A helical minibinder against programmed cell death protein 5

A methionine lies at the middle of our site on the target, programmed cell death protein 5. Its greasy, flexible side chain sits among other methionines, on a surface made of helices and a glycine-rich loop. Every structure here is computed, and every verdict on binding comes from a prediction of the interface, not from a measurement.

The target sequence is: MADDELEAIRAKRMAELQQQMGGGEASQHREQQEEMKRRESEMKNQMLSQILDQQARARLNSIALVKPEKAKMVEGMLIQMASKGQLGGKIGDAQLVSMV

The starting binder is: SSIREEVREAFRSMDPALQLFFVKVGFKLMRFGRLSEEFAEGLAEAVLEGGLSEEELREEFEDDPEAAEEFLEYVRRARRRRR

Predicted structure:
Amino acid sequence: MADDELEAIRAKRMAELQQQMGGGEASQHREQQEEMKRRESEMKNQMLSQILDQQARARLNSIALVKPEKAKMVEGMLIQMASKGQLGGKIGDAQLVSMV
Amino acid sequence: SSIREEVREAFRSMDPALQLFFVKVGFKLMRFGRLSEEFAEGLAEAVLEGGLSEEELREEFEDDPEAAEEFLEYVRRARRRRR
């Protein structure tokens, strides 16, 4: 009888510890994900500065406020094409406005 | 692999809501001389494979109807090659 109750207490405490450890790992994992996202954003900004002139860059930032999904797609498309050597020359403001 | 194949693969991987926008942006980049005509041919092939209609394309390009008609000529050319 006491054995069964002790087993239940032990099992509950083990589950609570696993939950705490899982919570701690989730928090640490979230912090690592946030750092990776920050580095990715920095890399994207550096690459976009090579692809877009200053006016086009500012335009794209403004578009992101209104149409974030489309702005993100344009950024990804430009970065991917530039990395494959398929994109010839910088993109200006007039060209960016015409595409969006 | 070829630019045409890469374009078709990129198109297939996209959310359908963004496929039309991808086509518009890609074709306009080609018109600006920033992408090759081979890229535009890939876009046209992707449109045919995806079953996008001429009406859908004109709606996406409604801000620039001349660009729409130019792109549709690429689509019609690609369609003729498949016959």

Each mutant is built on, and compared with, the best design so far, which we call the template. All swaps are in the binder, and the residues discussed with numbers of 70 or higher all belong to the target.

1. Problem: Might the A17E, F21L mutant be expected to bind the target more poorly? Solution: No, it should bind far better, and it becomes the template. In the binder's second helix, Phe21 lies against target Lys70, Met73 and Val74, whereas Leu21 meets Met73 and Met77. Glu17 only grazes Met73. Binder Leu18 now reaches both methionines, and Phe22 reaches Met81, though Glu6 loses its salt bridge to Lys84. The smaller leucine may let the helix settle closer, but neither swap is tested alone.

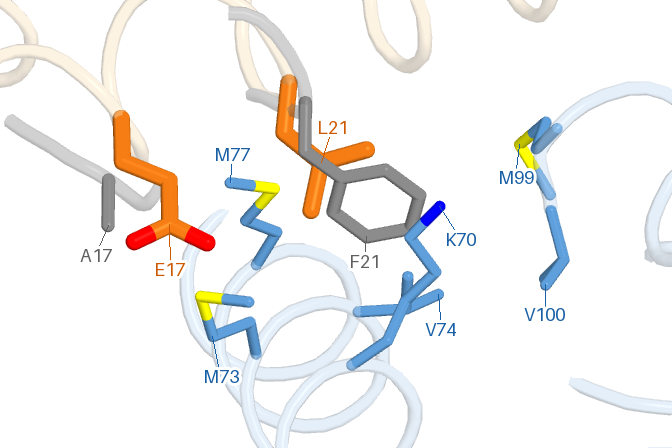
F21L and A17E near target Lys70, Met73, Val74 and Met77, with old side chains gray, new ones orange and target residues blue. Throughout, dashed lines are the polar contacts of just the one model drawn; the discussion ignores those that don't recur across predictions.

2. Problem: Relative to the template, is the L21E, K28W, F39V mutant predicted to be a tighter or a looser binder? Solution: Far looser, with no reliable bound structure. In the template, Leu21 covers Met73 and Met77, Lys28 hydrogen-bonds to Ser98, and Phe39, in the third helix, rests on Met81 and Gln86. A charge among methionines is probably costly, though the other swaps also alter useful side chains.

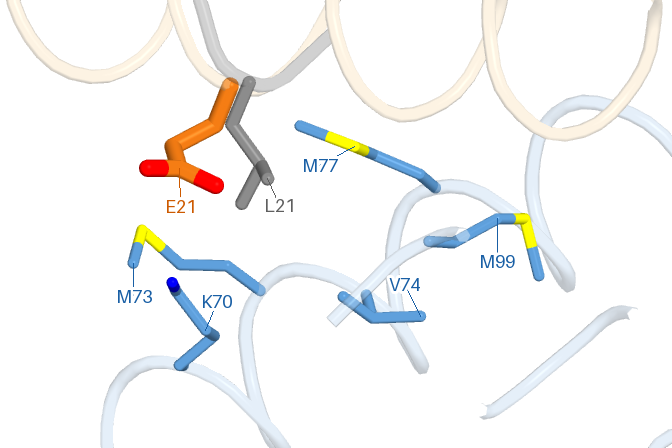
L21E, laid onto the template's pose, near target Met73 and Met77.

3. Problem: How does the combination A10H, L18T, L29M alter predicted recognition of the target? Solution: Recognition worsens greatly. His10, in the first helix, gains a hydrogen bond to Gln80, but Thr18 only brushes Met73 and Met77, which leucine covers. At position 29 in the second helix, methionine keeps Ile91 and Met99 while trading Met81 for Leu78 and Leu87. The new polar contact seemingly cannot make up for the disturbed hydrophobic packing.

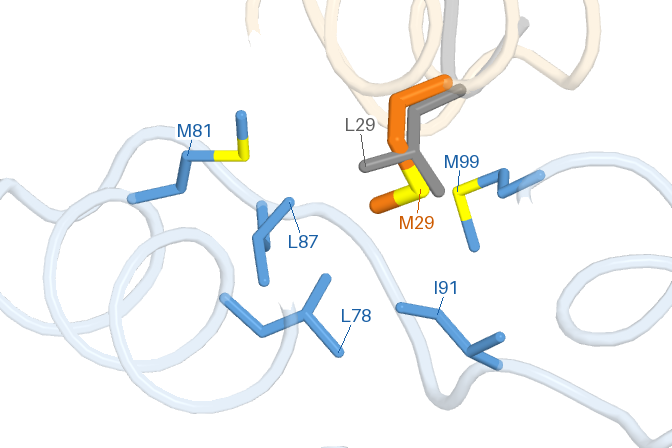
L29M among target Leu78, Met81, Leu87, Ile91 and Met99.

4. Problem: What is the predicted binding outcome of A10Q with R34Q? Solution: No meaningful shift, so the template stays. Where Ala10 hardly reaches Gln80, Gln10 lies against Gln80 and Lys84 and hydrogen-bonds to Gln86. In the binder's loop, Gln34 preserves arginine's backbone pairing with Gly88 and adds hydrogen bonds to the target's loop and Gln95. Phe39, however, loses Met81. Exposed hydrogen bonds may add little because water already satisfies these groups.

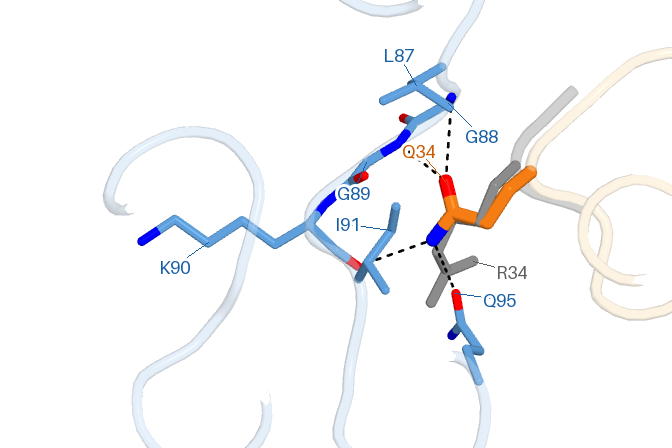
R34Q beside target Gly88, Gly89, Lys90 and Gln95.

5. Problem: Should we expect the E6Q, F22Y, D63T mutant to bind more poorly? Solution: No, it should bind better, and it becomes the template. Gln6 keeps glutamate's hydrogen bond to Gln86, Tyr22 keeps phenylalanine's packing against Met77 and Met81, and loop residue 63 gives up a faint touch on Ser98. Binder Lys24 gains a hydrogen bond to the Met99 backbone, although it also nears the like-charged Lys70. These small changes do not clearly explain the gain.

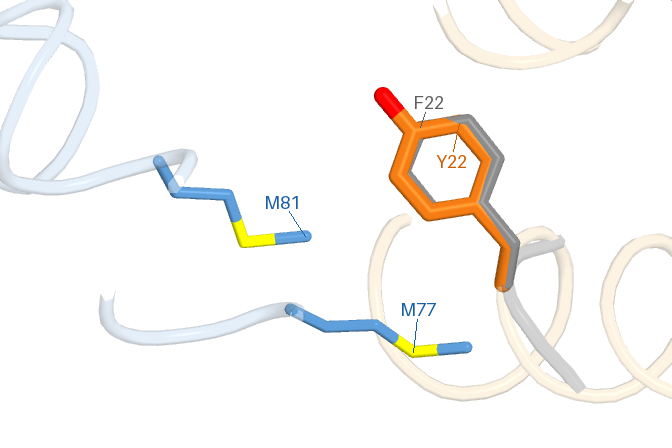
F22Y against target Met77 and Met81.

6. Problem: Is the L18A, G33A, F39K mutant modelled as tighter or looser than the template? Solution: Much looser, and it cannot be placed with confidence. Alanine is probably too short to cover Met73 and Met77 as Leu18 does, and lysine puts a charge where Phe39 meets Met81. Gly33 scarcely touches Gly88, but its flexibility could matter to the binder's loop.

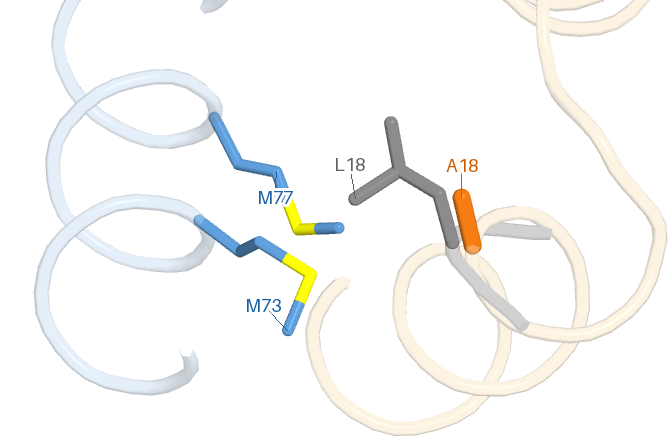
L18A, superimposed on the template's pose, beside target Met73 and Met77.

7. Problem: How do L18I, L21W and K24M change computed recognition? Solution: It worsens. Ile18 keeps Met73 but loses Met77. Trp21 holds both methionines, adds Val74 and hydrogen-bonds to the Met99 backbone. Met24 escapes the repulsion from Lys70 but forfeits lysine's own bond to that backbone. The larger ring's extra contacts apparently do not offset the losses around it.

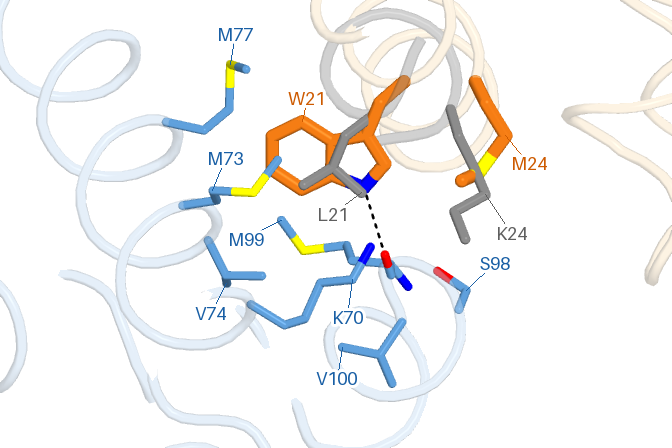
L21W and K24M near target Met73, Val74, Met77 and Met99.

8. Problem: What binding outcome is predicted for Q6A, V25A and F32R? Solution: A large reduction, with no dependable pose. Alanine cannot make Gln6's hydrogen bond to Gln86. In the second helix, Val25 spans Met77 and Met99, so shortening it may leave a cavity, while arginine replaces the ring that lies on Gln95 and Ser98. Any of these could contribute.

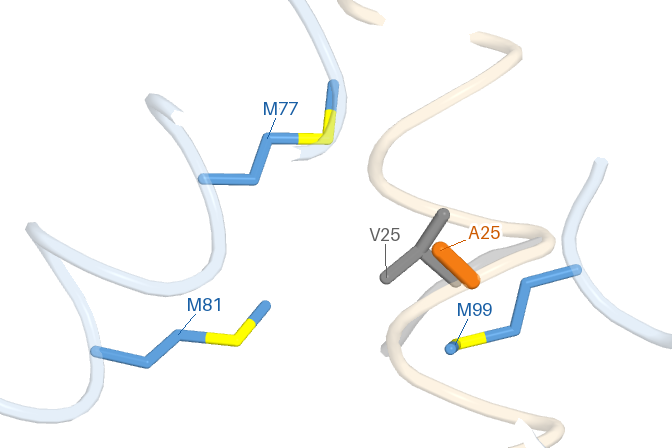
V25A, laid onto the template's pose, near target Met77, Met81 and Met99.

9. Problem: Might the F32L, L35F mutant be expected to bind less well? Solution: Yes, far poorer binding is expected, and no convincing complex emerges. Phe32 normally rests on Gln95 and Ser98, while Leu35, in the binder's loop, nestles against Met81, Gln86 and Leu87. Exchanging the two side chains preserves overall greasiness, which suggests that shape matters at one or both positions.

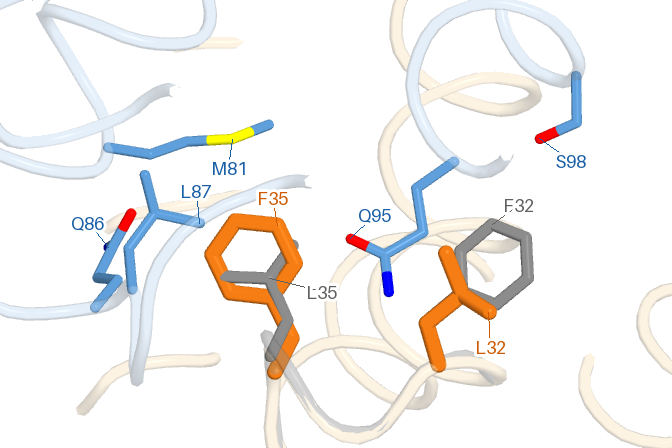
L35F and F32L, placed on the template's pose, near target Met81, Gln86, Leu87, Gln95 and Ser98.

10. Problem: Is the L21H, L29I, L35A mutant predicted to hold the target more tightly or more loosely? Solution: Far more loosely, with its position left uncertain. Histidine brings polarity to Met73 and Met77. Isoleucine branches closer to the backbone than Leu29, which fits among Met81, Ile91 and Met99. Alanine removes most of the side chain that meets Leu87. Packing probably suffers along the whole site.

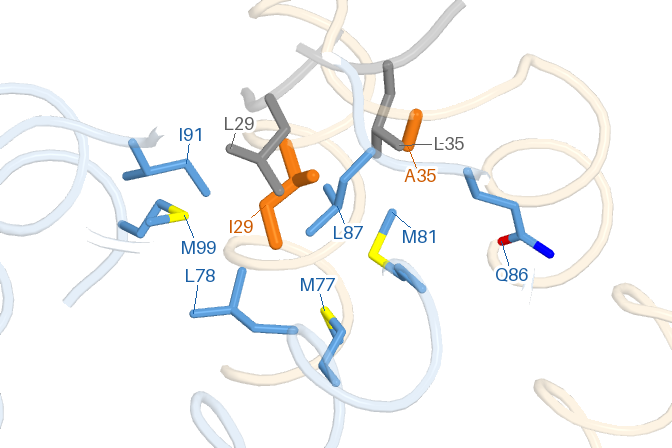
L29I and L35A near target Met81, Leu87, Ile91 and Met99.

11. Problem: How do Y22H, F32W and F39H affect modelled recognition? Solution: Recognition declines. His22 keeps Met77 and His39 hydrogen-bonds to Gln86, but both lose the contact with Met81 that the original rings make. Trp32 adds Met99 to phenylalanine's partners, while binder Lys28 packs less against Ser98. Leaving Met81 less covered is a plausible cause.

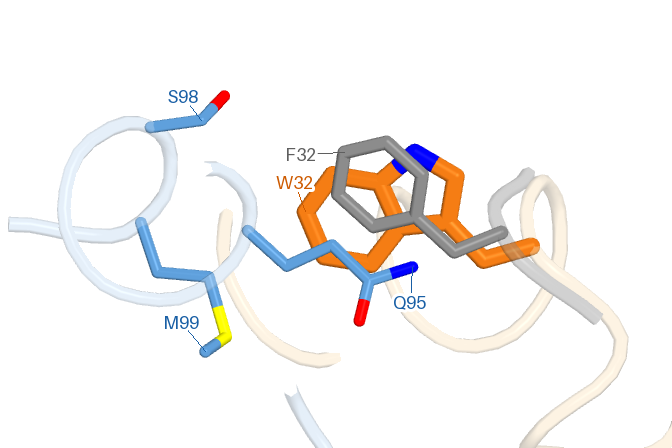
F32W beside target Gln95, Ser98 and Met99.

12. Problem: What do M14E, L18F and L35Y do to predicted binding? Solution: They reduce it sharply, leaving no trustworthy pose. Met14, in a loop, barely reaches Gln80, so it has little direct contact to lose. The rings replace leucines fitted against Met73 and Met77 at one end of the site and Met81, Gln86 and Leu87 at the other, and may be too bulky.

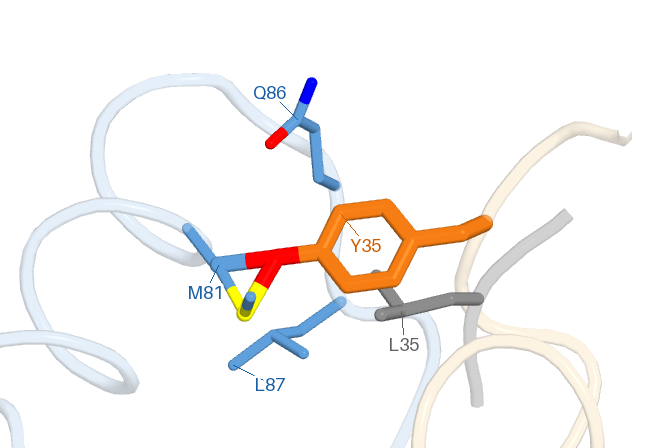
L35Y near target Met81, Gln86 and Leu87.

13. Problem: Would we expect weaker binding from the L18Y, L35M mutant? Solution: Yes, poorer binding is expected. Met35 keeps all of leucine's partners, but Tyr18 exchanges Met77 for Lys70. Binder Leu21 likewise shifts from Met73 to Lys70, and Gln6 loses its bond to Gln86. Although Met14 picks up Met77 and Val25 picks up Met81, the rearranged interface seems to fit less well.

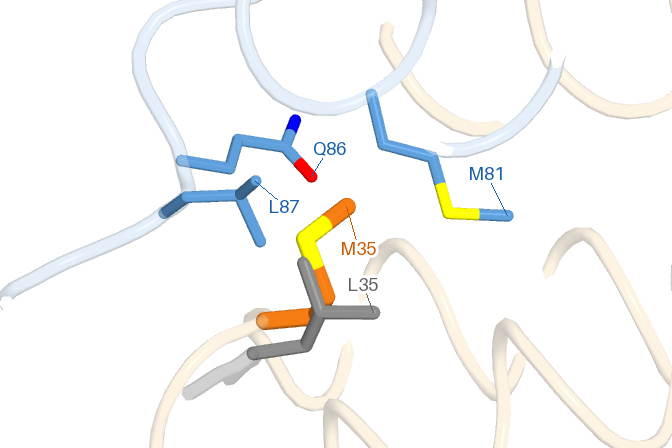
L35M against target Met81, Gln86 and Leu87.

14. Problem: Compared with the template, is the Y22I, L35E mutant computed to be tighter or looser? Solution: Far looser, with no credible docking. Isoleucine lacks the broad ring that Tyr22 lays across Met77 and Met81. Glutamate would put a charge against Met81 and Leu87, where shedding its water should be expensive.

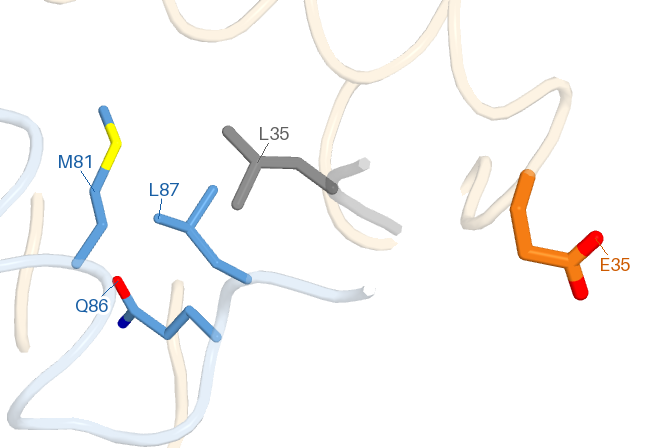
L35E, overlaid on the template's pose, near target Met81, Gln86 and Leu87.

15. Problem: How does L21H with L29Y alter predicted recognition? Solution: It deteriorates greatly, and the bound arrangement is unresolved. Histidine again replaces the leucine on Met73 and Met77. Tyrosine may crowd the space that Leu29 fills among Met81, Ile91 and Met99, but we cannot separate the two effects.

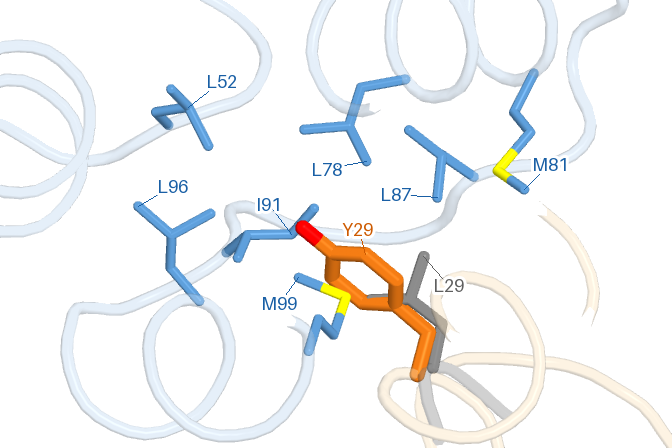
L29Y, laid onto the template's pose, among target Leu78, Met81, Ile91 and Met99.

16. Problem: What is the expected outcome of L21F with L29K? Solution: A large reduction in binding, with no reliable pose. Phe21 returns in place of the leucine on Met73 and Met77, and that ring does permit a complex in the starting design. Suspicion therefore leans toward Lys29, whose charge would face Met81, Ile91 and Met99.

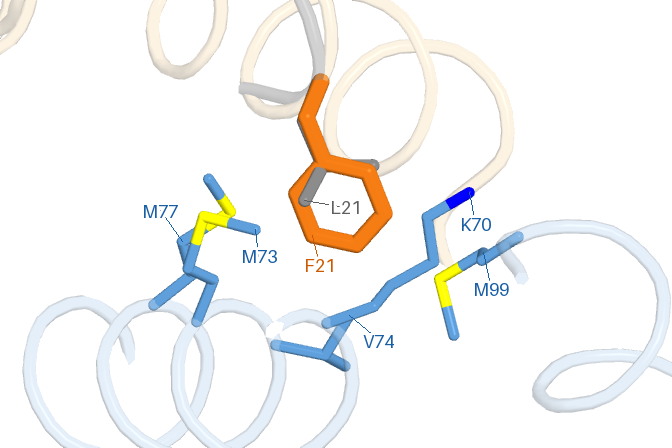
L21F, superimposed on the template's pose, near target Lys70, Met73, Val74 and Met77.

17. Problem: Might the L21M, G26A, F32H mutant be expected to bind more poorly? Solution: Yes, it should. Met21 retains Met73 and Met77 and adds Lys70, while Ala26, like glycine, only skims Met81. His32 keeps Gln95 but loses Ser98. That loss, or methionine's greater flexibility, may account for the decline.

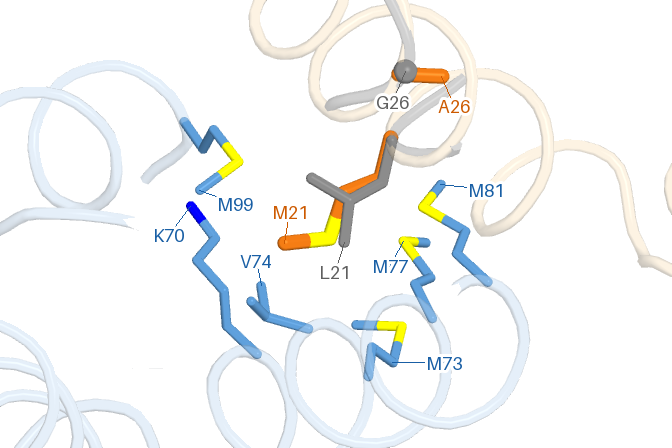
L21M and G26A near target Lys70, Met73, Met77 and Met81.

The best design overall is mutant 5, which carries E6Q, A17E, F21L, F22Y and D63T. Its interface is modelled with confidence, and it is predicted to bind far better than the start.

Its sequence is: SSIREQVREAFRSMDPELQLLYVKVGFKLMRFGRLSEEFAEGLAEAVLEGGLSEEELREEFETDPEAAEEFLEYVRRARRRRR

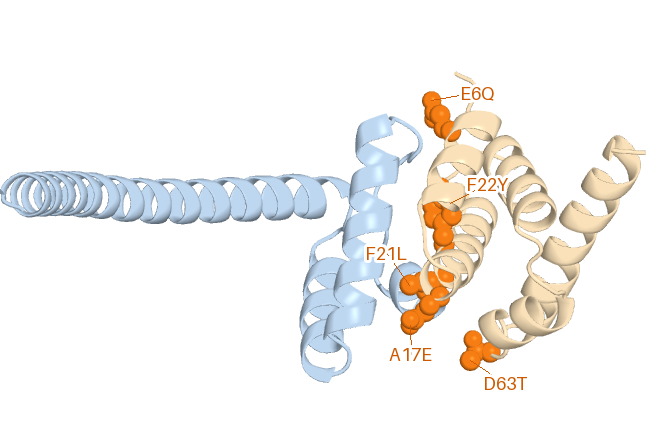
The final complex, with the target pale blue, the binder pale orange and side chains that differ from the start as orange spheres.

What does this target want? Since every mutant combines swaps, preferences at single positions remain inferences. The predictions favor a closely fitted hydrophobic face over target Met73, Met77, Met81 and Met99. The binder's second helix supplies most of it, with leucines at 18, 21 and 29, valine at 25, and tyrosine or phenylalanine at 22. Leu35 and Phe39 complete the cover of Met81, and Phe32 rests on Gln95 and Ser98. Around the edge, the favored design has hydrogen bonds from Gln6 to Gln86, from Lys24 and Lys28 to the target backbone, and from residue 34, where arginine or glutamine seems to serve, to the Gly88 loop.

The predictions argue against putting charges or histidines on the methionines, trimming the central side chains to alanine, and replacing the leucines with bulky rings. They also give no support to trading hydrophobic fit for extra hydrogen bonds at the rim.